The binder covered a largely helical face of a carrier domain-containing protein from Chloroflexota. Leucine, isoleucine and valine side chains formed a hydrophobic patch on this face, bordered by a serine, an arginine and several acidic residues.

Target sequence: MTAKVIEQFILDDLLLGMRQDPIAPDESLISSGILDSLALLRLITFLEERFGIAIEDHEVMQENFETIARMEAFVAAKQPA

Starting minibinder, 91 residues: NLSEEEDEEEKIFIKESIPKYLGKFKRVSERAYEKFDDFVKELYANTNEETPAEKIKSIVKKMLYLLKIVDFPDDPEVLEVAEEMIDELDQ

Modelled complex:
């Protein structure tokens, strides 16, 4: 569910229909250049609002957001009990 | 209300830091200046007079970390300016 929500936001709101193929959970998004820094800022904001989490500034690092799988794990670890 | 006054002074500090660091970015990289300017536009589009200073600071620091890791991972002059701003905001 979380991974699908993230994928759909990337495809619809960040890539704006320029890509219609699914994004594999392990597909590189930062190193590949698929997401630029402004898109990633918007993604971080989306994750905070959609999942009710606070992403700290020191947590803004490549290992947390490089792939959908990493973002899903990060969100799950941050969500309130 | 002391808490409200301290919040407003912190907001003024952050907002005064922005043009200072736009200038510092411009001296080392026109591209870094343009990218940070785009971030500043996004900041003001998503905040208002009621947004707490702590939230504004968090967004600016996220922008600086993204500039470091995504846009300029191999540019030591840009990284130094970004780290300087992060350090100043943390004081």
């Amino acid at each position: 569910m979380t991974a699908k929500v993230i994928e759909q936001f990337i495809l619809d709101d960040l890539l704006l229909g320029m890509r219609q193929d699914p994004i594999a959970p392990d597909e590189s998004l930062i190193s590949s250049g698929i997401l630029d820094s402004l898109a990633l800022l918007r993604l971080i904001t989306f994750l905070e609002e959609r999942f009710g989490i606070a992403i700290e500034d020191h947590e803004v690092m490549q290992e947390n957001f490089e792939t959908i799988a990493r973002m899903e794990a990060f969100v799950a670890a941050k969500q309130p009990a | 209300n002391l808490s409200e006054e301290e919040d407003e002074e912190e907001k003024i500090f952050i907002k005064e830091s922005i043009p200072k660091y736009l200038g510092k970015f411009k001296r080392v990289s026109e591209r870094a200046y343009e990218k940070f300017d785009d971030f500043v536009k996004e900041l003001y589009a998503n905040t208002n007079e009621e947004t707490p200073a702590e939230k504004i600071k968090s967004i600016v620091k996220k922008m600086l970390y993204l500039l470091k890791i995504v846009d300029f991972p191999d540019d030591p002059e840009v990284l130094e300016v970004a780290e300087e701003m992060i350090d100043e905001l943390d004081q």

All structures and binding effects described here were model predictions, and experiments might show otherwise.

The binder's second helix met target Ser37, Leu38, Leu41 and Arg42, while its third helix crossed the patch from target Ser37 to Asp57. Each variant was made from the current lead, initially the starting design, and compared with it.

## Glu42→Pro

Glu42→Pro produced weaker predicted binding. In the second helix, the glutamate had rested against target Leu38 and formed a salt bridge with Arg42, whereas proline only grazed Leu38. Losing the charge pair probably mattered, and proline, which lacks a backbone amide hydrogen, may also have strained the helix.

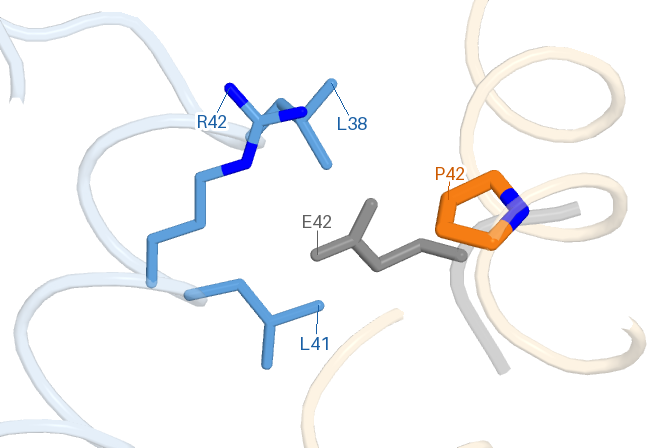
Glu42→Pro is shown with the old side chain in gray, the new one in orange, and target Leu38, Leu41 and Arg42 in blue. In every panel, a dashed line is a polar contact in that particular model; a bond that most other predictions lack is treated as absent in the text.

## Lys62→Arg

Lys62→Arg was a predicted loss for binding. This third-helix position kept its salt bridge to target Glu48 and its hydrogen bond to the Ile55 backbone, but traded packing against Ile44, Ile55 and Val60 for Leu41. Arginine also paired with target Asp57, which binder Lys61 released, suggesting that the larger cation competed with its neighbor.

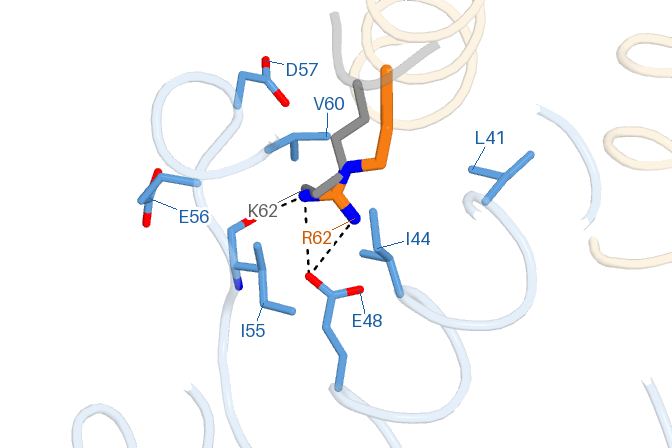
Lys62→Arg is shown with target Leu41, Ile44, Glu48, Ile55, Asp57 and Val60.

## Val70→Tyr

The Val70→Tyr variant was predicted to bind about as well as the current lead. Valine, late in the third helix, had touched target Ser37; tyrosine instead reached Ile30, Leu40 and Gln62, hydrogen bonding to the Gln62 backbone. Binder Tyr65, Leu66 and Ile69 lost hydrophobic contacts, which may have offset these gains.

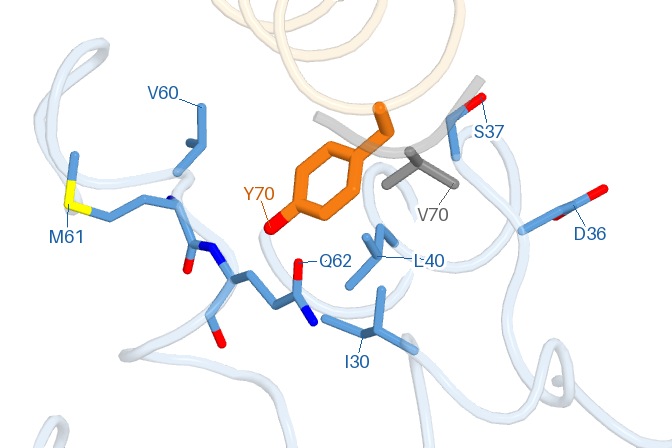
Val70→Tyr is shown with target Ile30, Ser37, Leu40 and Gln62.

## Asp71→His

Computed affinity following Asp71→His turned out far lower. Histidine preserved this third-helix position's hydrogen bond to target Ser37 and added packing against it, so the contacts did not explain the drop. Aspartate's compact shape or negative charge may have mattered.

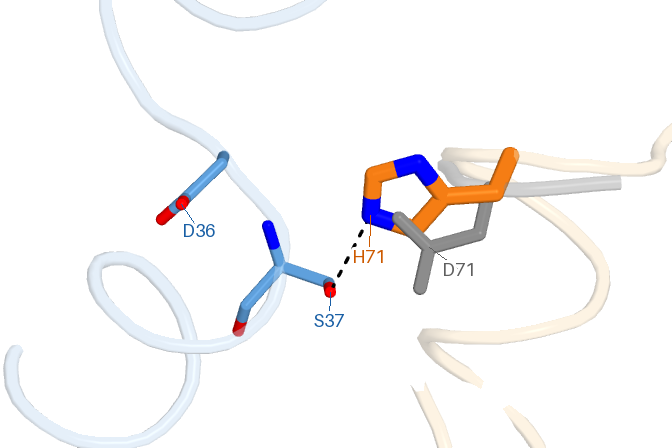
Asp71→His is shown beside target Asp36 and Ser37.

## Glu42→Lys

For the binder carrying Glu42→Lys, modelled association was disfavored relative to the current lead. Lysine still lay against target Leu38, but put a positive charge beside Arg42, probably turning an attraction into a repulsion.

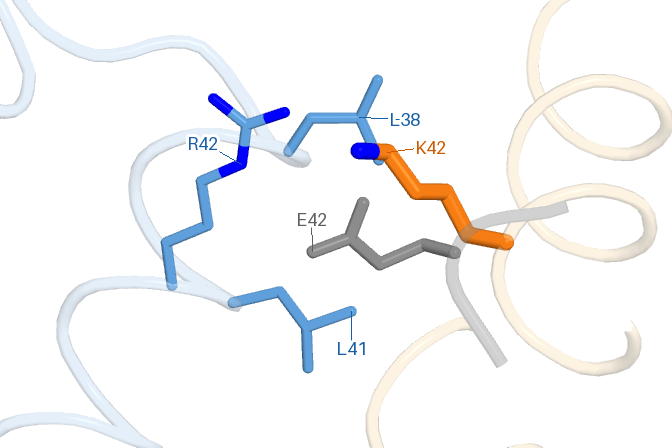
Glu42→Lys is shown with target Leu38, Leu41 and Arg42.

## Tyr65→Phe

Tyr65→Phe left predicted binding essentially unaltered. Either ring extended from the third helix to lie against target Asp57 and Val60, suggesting that the hydroxyl contributed little. The starting design remained the current lead.

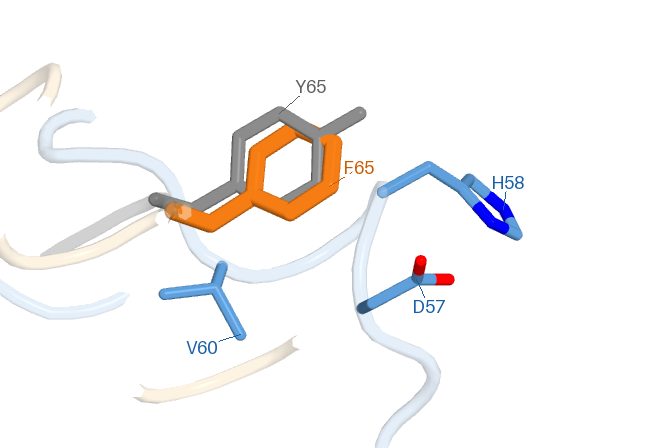
Tyr65→Phe is shown with target Asp57, His58 and Val60.

## Met63→Phe

Met63→Phe was a predicted gain for binding. From the third helix, methionine had contacted only target Leu41, whereas phenylalanine also covered Ser37 and Leu38. The broad, rigid ring plausibly fitted this leucine-rich surface better.

Among the accompanying shifts, binder Lys35 gained a salt bridge to target Asp36, while binder Lys62 lost its bridge to target Glu48. This variant became the current lead, and Phe63 was carried forward.

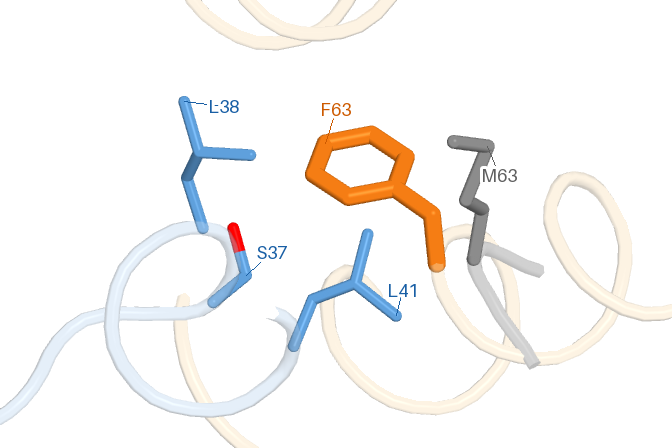
Met63→Phe is shown with target Ser37, Leu38 and Leu41.

## Glu42→Gln

The Glu42→Gln variant was predicted to bind worse than the new lead. Glutamine stayed against target Leu38 but no longer engaged Arg42. Because it resembles glutamate in size and suits a helix, this result pointed to the lost salt bridge as the problem shared with proline and lysine.

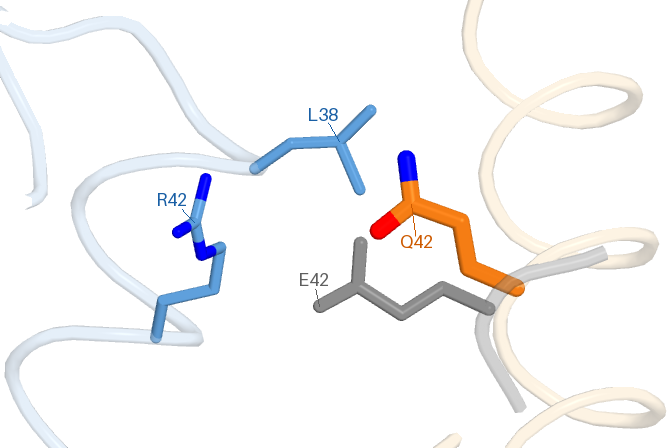
Glu42→Gln is shown beside target Leu38 and Arg42.

## Pro73→Lys

Predicted affinity following Pro73→Lys was about the same. Neither residue made lasting contact with the target from this loop position, consistent with the lack of effect. Proline was retained.

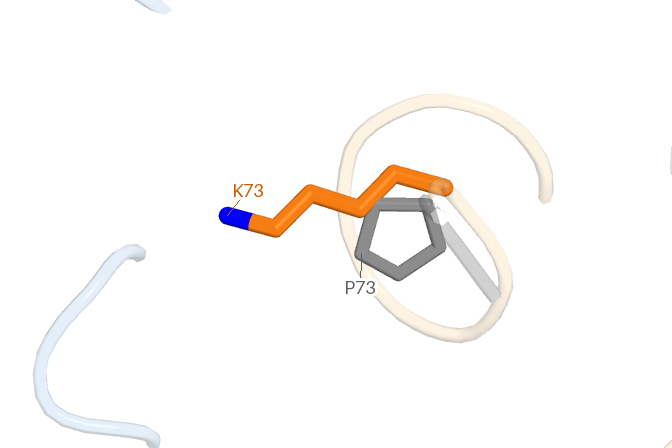
Pro73→Lys is shown with no target residue near enough to be drawn.

## Phe39→Leu

With Phe39→Leu, computed association was less favorable than for the current lead. The second-helix ring had lain against target Leu38 and Leu41, which the smaller leucine scarcely reached. Binder Asp71 also lost its hydrogen bond to the target Ser37 backbone. Position 39 apparently needed reach as well as hydrophobicity.

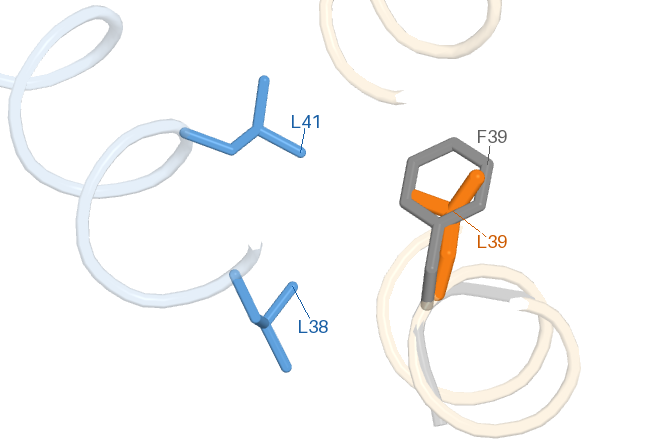
Phe39→Leu is shown with target Leu38 and Leu41.

## Leu67→Ser

Leu67→Ser produced much weaker predicted binding. Leucine had only brushed target Ser37, and serine made no persistent contact, so the direct change explained little. Farther along the same third helix, however, binder Ser58 and Lys61 both released target Asp57. Leucine may have supported the packing that positioned this helix, a role poorly suited to a small polar residue.

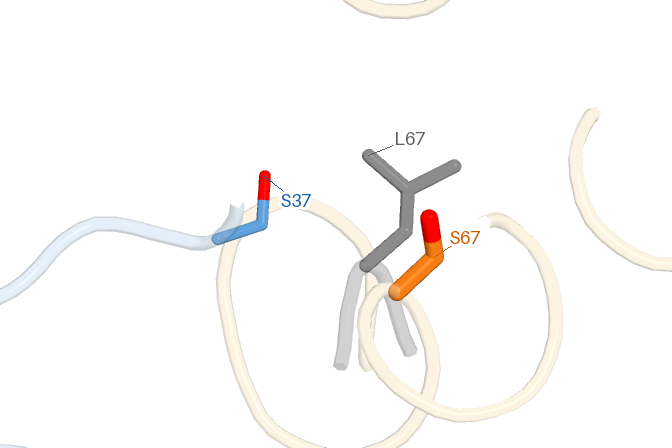
Leu67→Ser is shown near target Ser37.

## Leu66→Phe

Leu66→Phe was a loss for modelled binding. Leucine sat at the center of the patch, against target Ser37, Leu40, Leu41, Ile44 and Val60. Phenylalanine kept these partners and also reached target Phe65, but binder Lys61 and Val70 lost packing against target Asp57 and Ser37, respectively. The ring may have crowded an already well-filled site.

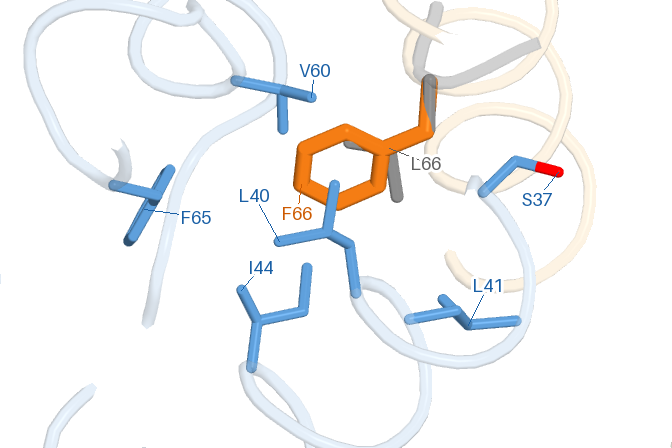
Leu66→Phe is shown among target Ser37, Leu40, Leu41, Ile44, Val60 and Phe65.

## Val70→His

The Val70→His variant was predicted to bind far worse. Histidine kept valine's contacts with target Ile30, Asp36 and Ser37, adding Leu40 and a hydrogen bond to the Leu35 backbone. However, binder Asp71 lost its packing and backbone hydrogen bond with target Ser37, and binder Lys35 lost its salt bridge to target Asp36. Since tyrosine had been tolerated in the starting design, these disruptions seemed a likelier cause than bulk alone.

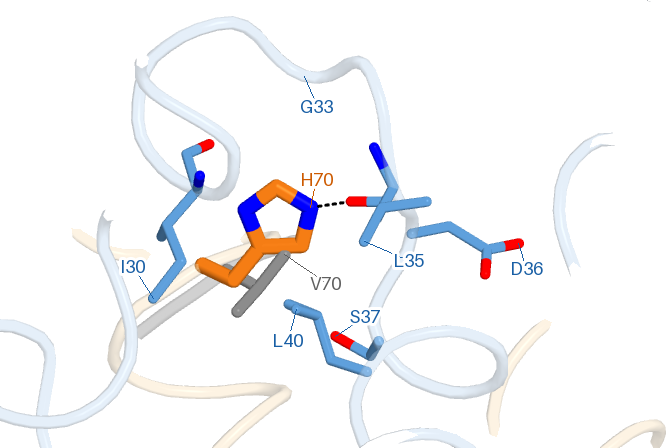
Val70→His is shown with target Ile30, Leu35, Asp36, Ser37 and Leu40.

## Lys61→Tyr

Computed affinity following Lys61→Tyr turned out lower. Both side chains leaned from the third helix onto target Asp57, but only lysine could form a salt bridge. Neutral packing appeared to be a poor substitute at this acidic edge.

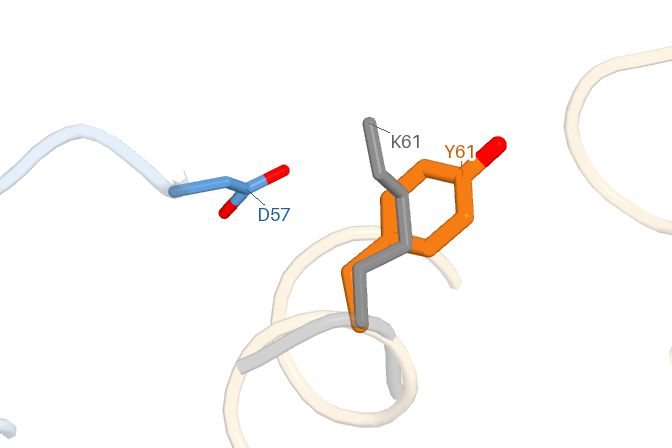
Lys61→Tyr is shown beside target Asp57.

## Lys41→Glu

For the binder carrying Lys41→Glu, predicted association was on par with the current lead. Unlike its second-helix neighbor Glu42, this position had no stable target partner with either side chain, which probably explained its tolerance of charge reversal. The mutation was not kept.

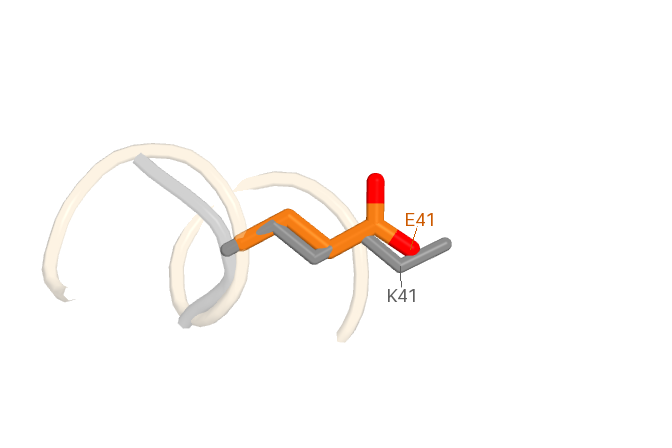
Lys41→Glu is shown without target residues, none being close enough to draw.

## Ser58→Glu

Ser58→Glu weakened predicted binding. The third-helix serine had hydrogen bonded to target Asp57, whereas glutamate found no steady partner. Binder Lys61 also lost its packing against Asp57, and binder Lys62 lost a salt bridge it made there in the current lead. Replacing a hydrogen bond donor with a negative charge probably made the region less hospitable to the aspartate.

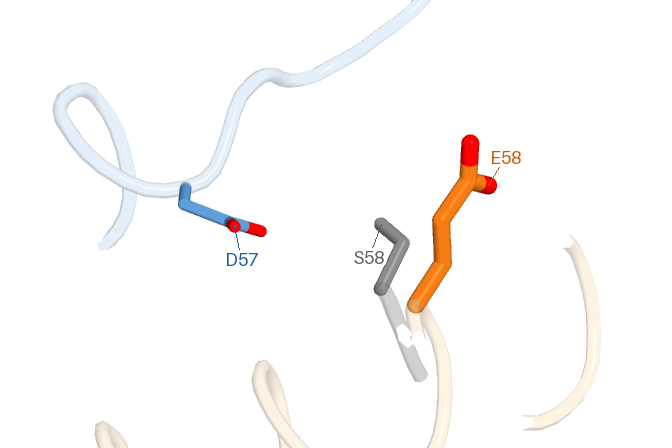
Ser58→Glu is shown near target Asp57.

## Val70→Ser

Val70→Ser was a gain for predicted binding. Serine exchanged valine's packing against target Ile30, Asp36 and Ser37 for a hydrogen bond to the Ser37 backbone. Binder Leu67 settled against target Ser37, and binder Lys62 switched its salt bridge from target Asp57 to Glu48.

Tyrosine and histidine had also formed backbone hydrogen bonds, so the advantage probably lay in bonding at Ser37 while sparing the contacts of adjacent binder residues. This variant became the current lead.

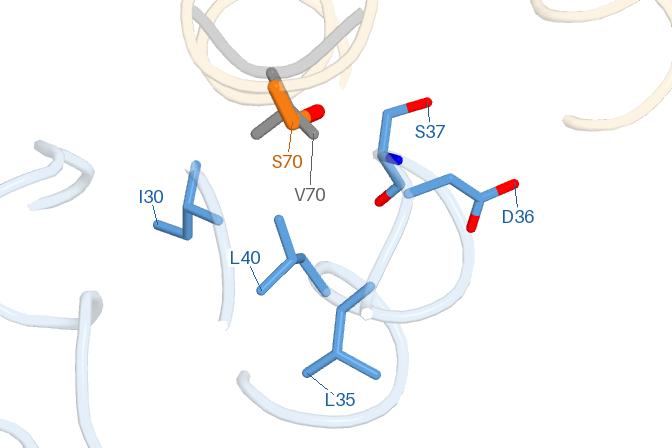
Val70→Ser is shown with target Ile30, Asp36 and Ser37.

## The final design and the target's preferences

The best design combined Met63→Phe and Val70→Ser. Its interface was modelled with confidence, and its predicted binding was far better than that of the starting design.

Final sequence: NLSEEEDEEEKIFIKESIPKYLGKFKRVSERAYEKFDDFVKELYANTNEETPAEKIKSIVKKFLYLLKISDFPDDPEVLEVAEEMIDELDQ

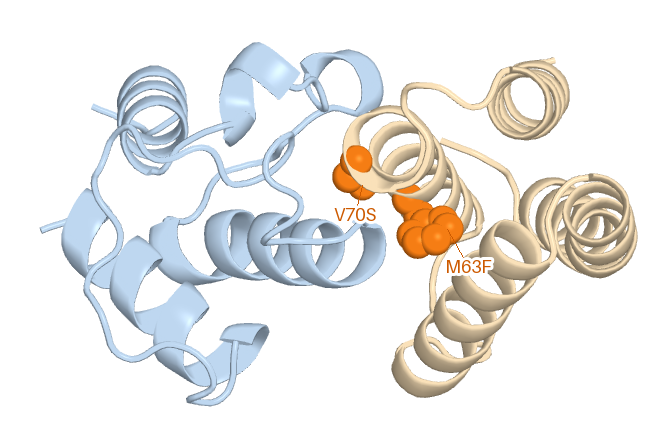
The final complex is shown with the target in pale blue, the binder in pale orange, and the changed side chains, Phe63 and Ser70, as orange spheres.

The predictions favored a closely fitted hydrophobic center, with phenylalanines at binder positions 39 and 63 over target Leu41 and its neighbors, and leucine at 66 amid target Leu40, Ile44 and Val60. Binder Leu67 appeared to support this arrangement, and either tyrosine or phenylalanine served at 65. Shrinking 39, enlarging 66 or making 67 small and polar was disfavored.

Around that center, the predictions favored specific polar partners: an acid at binder 42 for target Arg42, serine at 58 and lysine at 61 for target Asp57, and lysine at 62 for target Glu48 and the Ile55 backbone. Target Ser37 was best served by short hydrogen-bonding side chains, serine at binder 70 and aspartate at 71. The changes to avoid were removing the charge at 42 or 61, placing an acid at 58 or arginine at 62, and especially introducing histidine at 70 or 71.